Q: The target is bacterial large ribosomal subunit protein uL23: MALKKSKNYLIKPILSEKAVGQQASNCYVFEVDKNSNKIEIGKAFKERYGIRSRKINIINIKGKKTRWGRFVGQTKNWKKAVVYLRKGDKIELAKF

The starting binder is: DDDDYLTATVIPLDGGRYLIIIEKENKNGKYRYYIYIIKADNEEEFLAKILELIEEVAAADDDD

Structure prediction before any mutation:
């Protein structure tokens, strides 16, 4: 088996039953390591939940620029993954 | 089907608005870009809107 080692790229699920129900897409949203890619996320998902995802889409959220007079800062960048399952597949998210 | 890959980049703007740039790569390695501005007042609303946009882009006809 060539797909052995997975890092903990899935940081936490984003639990929004209202958003999931309205989308009707059988998908789950996770915050993921900002240095991860789709392949690494897919491996981590399968190892964590025991089923293969159908498709993974990435959302890169840029930090907001902030200002204090002459000083400029920026809030943290985020990465989220939308993990789609095959019809009929489900996962149980651990209750937080 | 599940051949296309989407990567969304979200850039916060003033006033609770977000610039959304969705890059769609089809099975032929061809890229298309879809650009939106949305407003969302909280993370739950934001997630619902961006998921809806992603599904709309995924369903878009990109045959050439």

A: All structures and binding changes here are computed predictions, not observations.

Q: Is Y5N+Y33L+L51I a downgrade from the starting parent?

A: No, a predicted lateral move, so the parent stays. Binder Ile51 keeps target Val82 and trades Val29 for Val20. Binder Asn5 hydrogen-bonds to target Lys38, where tyrosine packed, but binder Leu6 loses its backbone pairing with target Asn57 and Ile58.

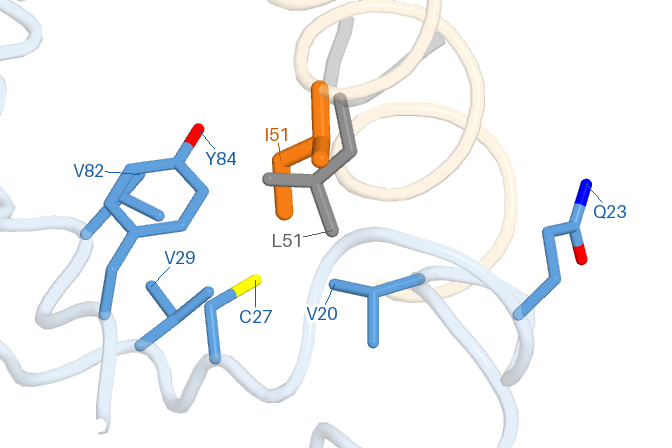
L51I, with the old side chain gray, the new one orange, and target residues including Val20, Val29 and Val82 blue. In every panel, a dashed line is a polar contact in that particular model; only those that persist from model to model count as bonds in the text.

Q: How does D1E+E44D+E55Q rate for binding?

A: Most likely neutral, as modelled, and not kept. Binder Gln55 loses glutamate's hydrogen bonds to target Ser25 and Tyr84. Binder Asp44 exchanges packing against target Lys18 for a hydrogen bond to Ser16, possibly compensating.

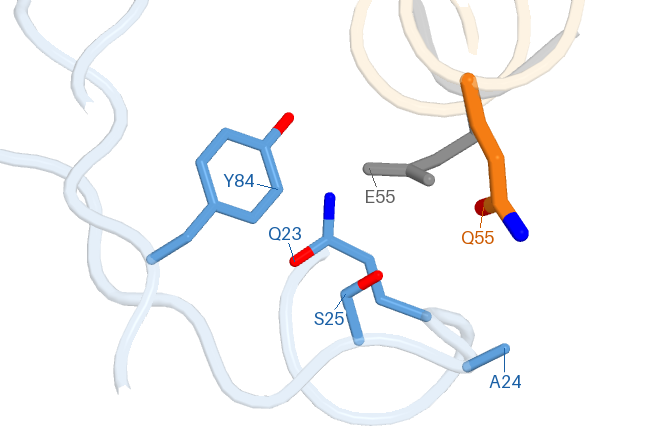
E55Q beside target Ala24, Ser25 and Tyr84.

Q: Any binding benefit from E52D+I54M+E55L?

A: None, it's a large predicted liability. Binder Met54 reaches target Asn57 as well as Ile59, but binder Leu55 cannot hydrogen-bond to target Ser25 or Tyr84, and the binder shifts. Glutamine loses those bonds harmlessly, so their loss seems an incomplete explanation.

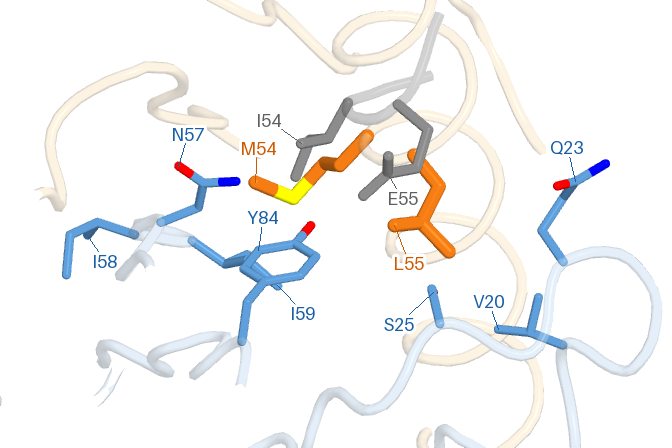
I54M+E55L near target Ser25, Ile59 and Tyr84.

Q: Does D1N+L13D+E55G strengthen, weaken or preserve binding?

A: Weakens it greatly, by this prediction, leaving no reliable placement. Binder Gly55 removes the side chain that meets target Ser25 and Tyr84 and may loosen the helix, though the other replacements could contribute.

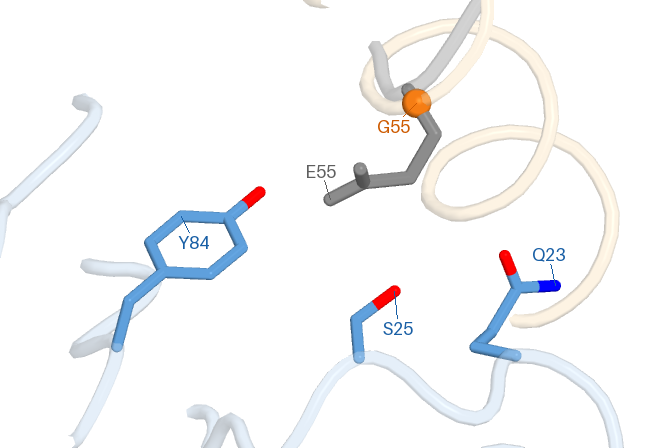
E55G overlaid on the parent's pose, near target Ser25 and Tyr84.

Q: Should V10I+L47F+L51I count as a downgrade?

A: Yes, a large predicted one, with the bound arrangement uncertain. The parent's Val10 rests against target Ile61, and its Leu47 against target Lys80. Since L51I is tolerated earlier, extra bulk at 10 or 47 is the likelier problem.

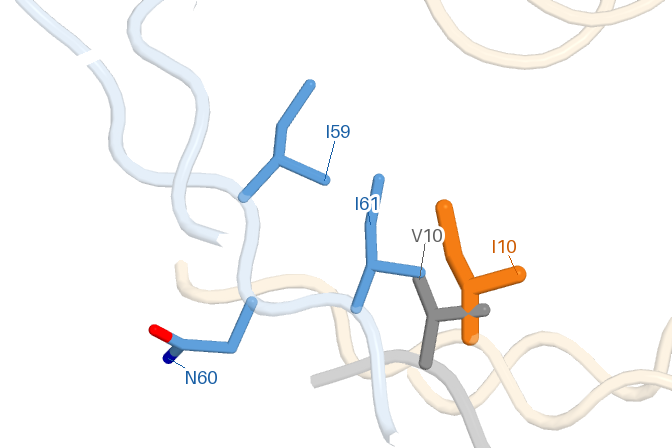
V10I beside target Ile59, Asn60 and Ile61.

Q: How would you rate I11Y+E44L+E52R?

A: Neutral, the prediction suggests, so the parent stays. Binder Tyr11 lies against target Lys62 as isoleucine does, while binder Leu44 moves from target Lys18 to Leu15. Both positions appear accommodating.

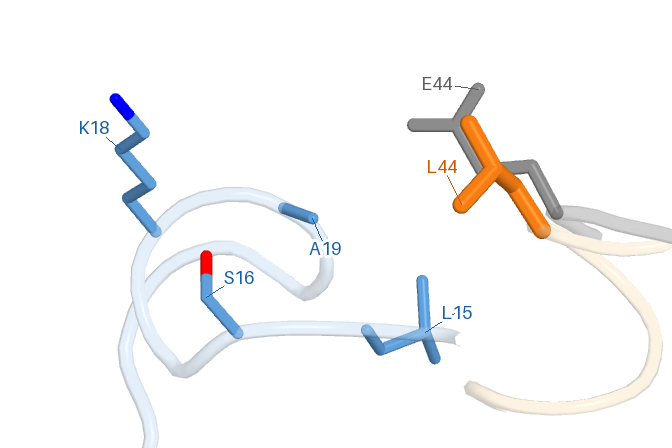
E44L near target Leu15 and Lys18.

Q: Any gain from D4N+E43D+L47M?

A: None, a large computed loss. The shorter binder Asp43 loses the salt bridge to target Lys80, while binder Met47 touches that lysine as leucine does. This round cannot separate their effects.

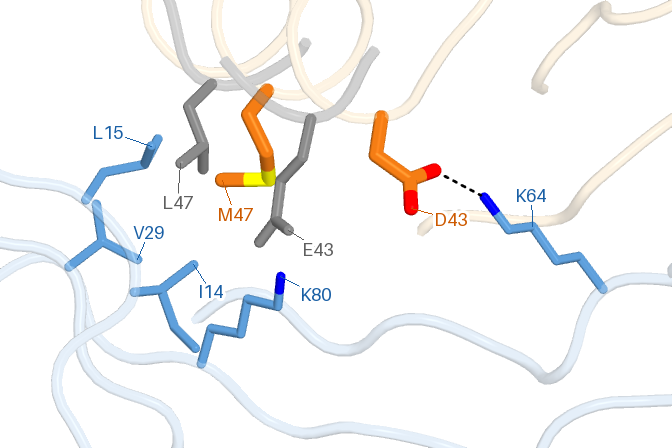
E43D+L47M near target Ile14, Val29 and Lys80.

Q: What is your estimate for L6Q+P12H+E55L?

A: Much weaker predicted binding, with no dependable pose. The parent's Leu6 meets target Asn57, and its Pro12 lies along target Lys62, Gly63 and Lys64. Both ends of the binder's pairing strand may suffer, and E55L is again suspect.

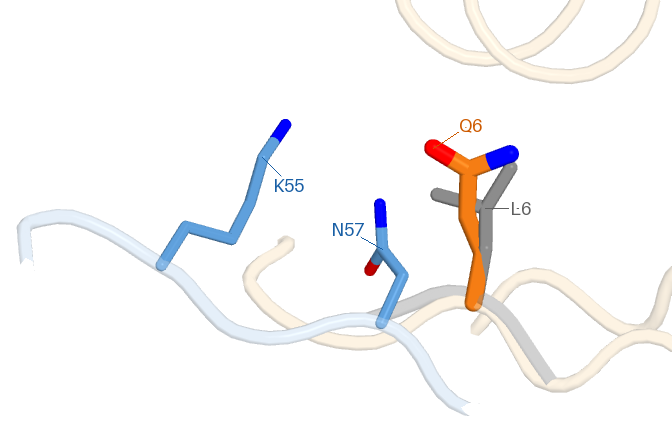
L6Q overlaid on the parent's pose, near target Lys55 and Asn57.

Q: Is A8L+L47Y+A58Q a step down?

A: Yes, a steep one in the model, which cannot place the binder confidently. The parent's Ala8 pairs with the backbone of target Ile58 and Asn60 and touches Ile59. Leucine there, or tyrosine at binder 47, may crowd the interface.

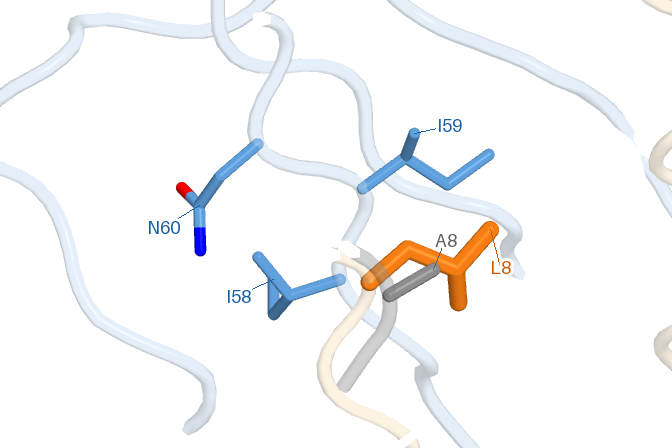
A8L overlaid on the parent's pose, beside target Ile58, Ile59 and Asn60.

Q: Rate T7M+L51Q+I54L for binding.

A: Very harmful, most likely, with no trustworthy predicted complex. Binder Gln51 puts a polar amide where leucine covers target Val29 and Val82, a plausible mismatch. Binder Leu54 also changes the shape facing target Ile59.

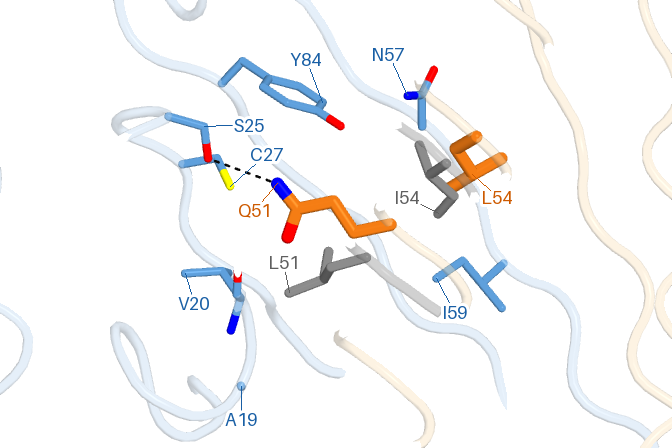
L51Q+I54L near target Val20, Cys27 and Ile59.

Q: Does P12D+L13Y+E44W bring any benefit?

A: None, it's a major predicted liability, and the placement is unresolved. Binder Asp12 removes the proline ring lying against the target's Lys62 to Lys64 loop. That may matter, but so may either new aromatic.

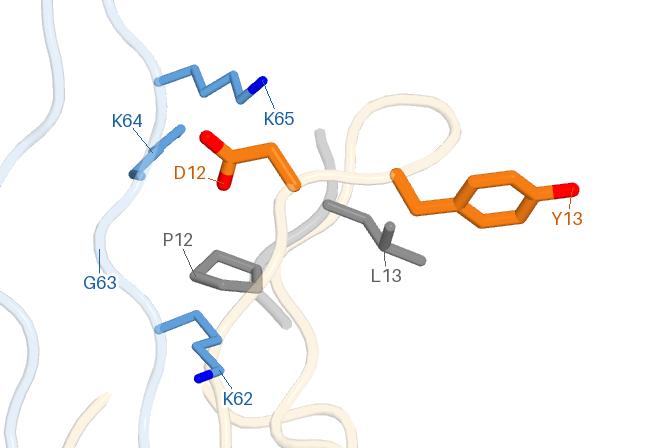
P12D+L13Y overlaid on the parent's pose, beside target Lys62 to Lys65.

Q: Would L6I+E43D+L51M strengthen, weaken or preserve binding?

A: Preserve it, by this prediction, and the parent stays. Binder Ile6 still pairs with target Ile58, and binder Met51 retains target Val82 but not Val29. Binder Asp43 again loses its salt bridge, so the earlier D4N+E43D+L47M loss probably involves the other replacements.

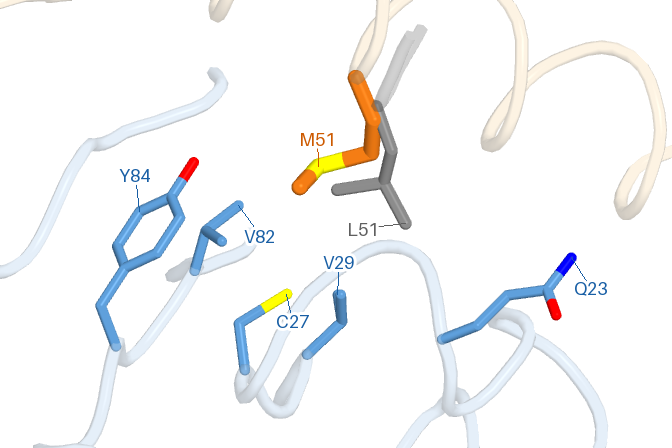
L51M near target Cys27, Val29 and Val82.

Q: Is A48R+L51I+I54F a downgrade?

A: No, a predicted upgrade, and it becomes the parent. Binder Phe54 spans target Asn57, Ile59 and Val82, where isoleucine meets only Ile59. Binder Ile51 covers target Val20, Cys27 and Val82, while binder Leu47 moves from target Lys80 to Val29. Binder Arg48, replacing a barely engaged alanine, touches target Val20 and hydrogen-bonds to its backbone. Fuller coverage of this hydrophobic patch plausibly helps, though no replacement is isolated.

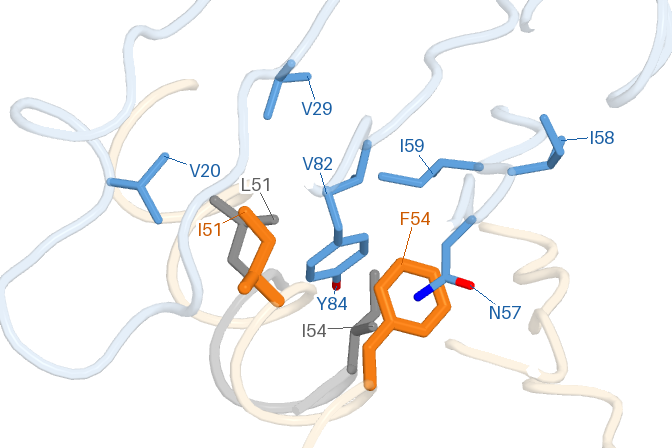
L51I+I54F near target Val20, Asn57, Ile59 and Val82.

Q: How does D1S+D3Y+K24R rate against this parent?

A: Harmful, the prediction suggests. Binder Tyr3 loses aspartate's salt bridge to target Arg54 and its contact with Lys55, basic residues that should suit an acid. The other replaced positions make no lasting contact.

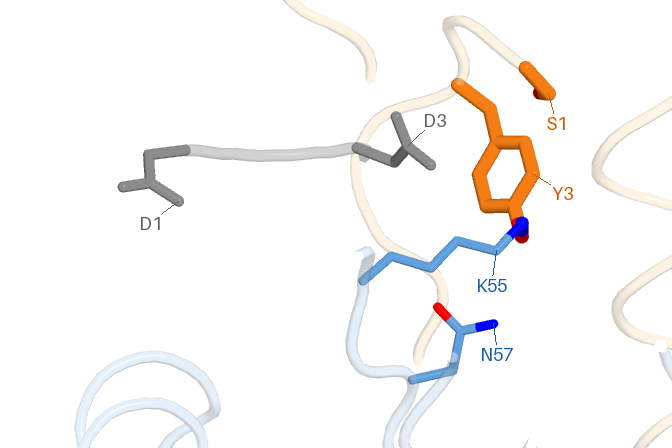
D1S+D3Y near target Lys55 and Asn57, with the parent overlaid on the new pose.

Q: Any benefit from D4N+L47Q+I51M?

A: None, a severe predicted loss with no settled pose. Binder Gln47 brings a polar group where leucine covers target Leu15 and Val29. Methionine at 51 is tolerated earlier, which points toward 47, although D4N is not cleared.

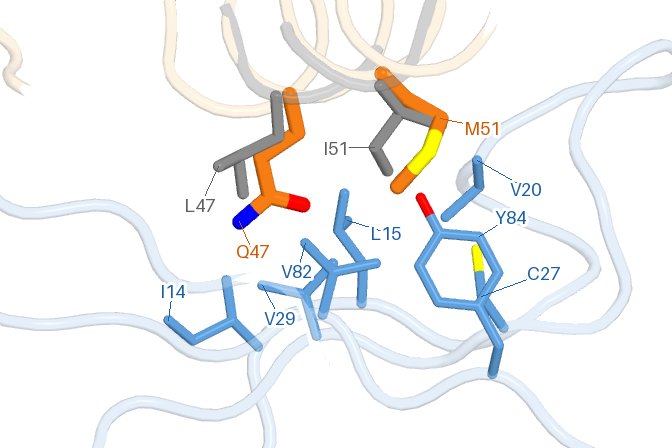
L47Q+I51M overlaid on the parent's pose, near target Leu15, Val29 and Val82.

Q: What is your estimate for Y5N+I11Y+K24R?

A: Predicted binding is preserved, and the parent stays. Binder Asn5 and Tyr11 keep their predecessors' contacts with target Lys38 and Lys62. Tolerance of K24R here adds to the suspicion of D3Y.

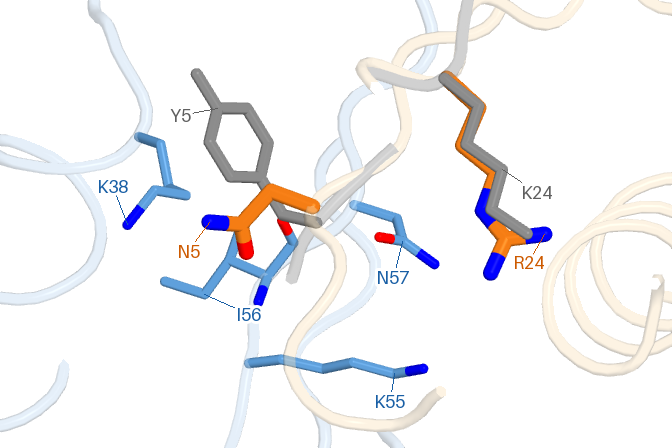
Y5N+K24R, shown with target Lys38 and Asn57.

Q: Should T7E+I50V+D64Q count as a downgrade?

A: No, a sideways move as computed, and not kept. Binder Glu7 retains threonine's contact with target Ile58 and adds a hydrogen bond to Asn60. The smaller binder Val50 still reaches target Ile59.

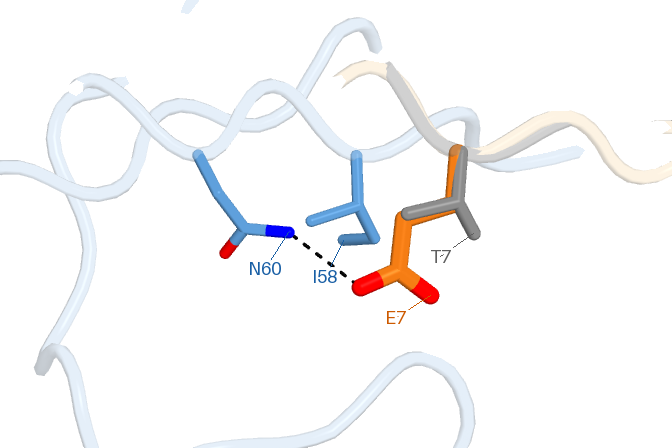
T7E beside target Ile58 and Asn60.

Q: Rate D1S+T7E+Y31V for binding.

A: Most likely beneficial, as modelled, and it becomes the parent. Binder Glu7 again adds the bond to target Asn60, and binder Tyr5 and Leu6 gain packing against target Ile58 and Asn57, respectively. Binder positions 1 and 31 lack stable contacts before and after. Since T7E also appears in a neutral round, the contacts don't fully explain the gain.

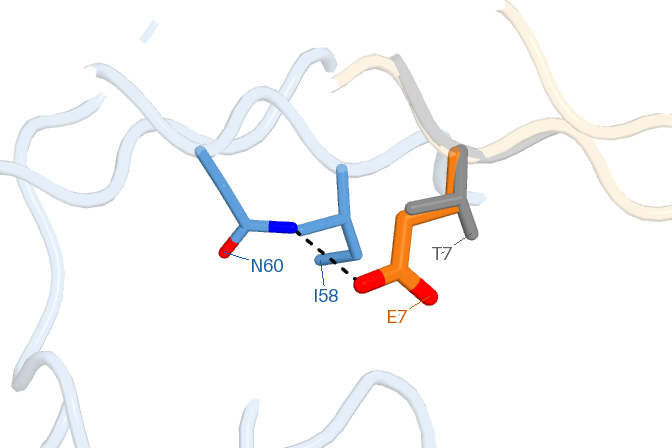
T7E with target Ile58 and Asn60.

Q: Any binding benefit from D2E+L13K+F54R?

A: None, it's a large predicted liability, without a credible pose. Binder Arg54 puts charge where phenylalanine covers target Ile59 and Val82, and binder Lys13 may repel nearby target Lys64.

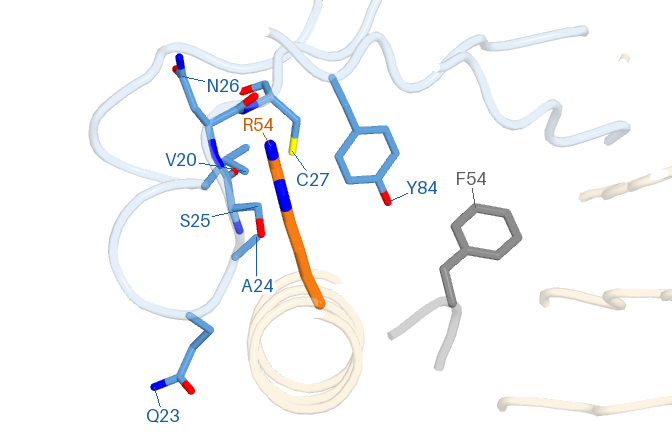
F54R overlaid on the parent's pose, near target Val20, Cys27 and Tyr84.

Q: Which design comes out best overall?

A: The predicted best carries A48R+L51I+I54F and D1S+T7E+Y31V: SDDDYLEATVIPLDGGRYLIIIEKENKNGKVRYYIYIIKADNEEEFLRKIIELFEEVAAADDDD

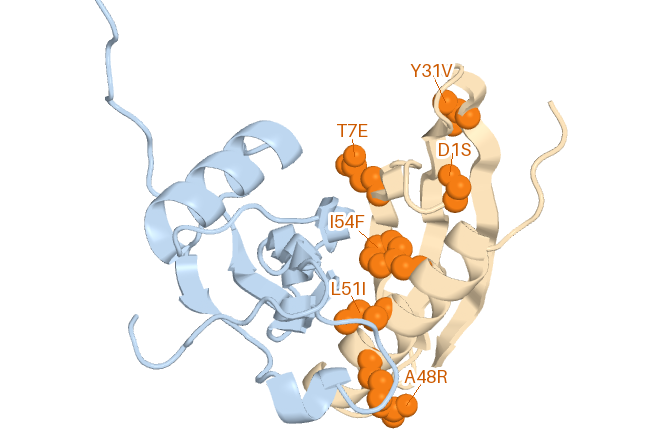
The final complex, with the target pale blue, the binder pale orange and side chains changed from the start as orange spheres.

Q: What does this target want from a binder?

A: The predictions favor a binder strand whose Leu6, Ala8 and Val10 pair with the target backbone from Asn57 to Lys62. They favor keeping binder position 8 small and Pro12 against the target loop, with Glu7 reaching target Asn60 and probably an acid at binder 3.

On the binder helix, they favor Leu47, Ile51 and Phe54 over the hydrophobic surface around target Leu15, Val20, Val29, Ile59 and Val82. Binder Phe46 and Ile50 add packing, and Arg48 accompanies the improved helix. Binder positions 5, 11, 43 and 44 tolerate some variation.

They disfavor polar or charged side chains at binder 47, 51 and 54, aromatics at 47, and leucine or glycine at 55. Every variant replacing binder Pro12 or Leu13 also fares badly, although Leu13 makes little contact. Because the replacements come in groups, each preference remains an inference.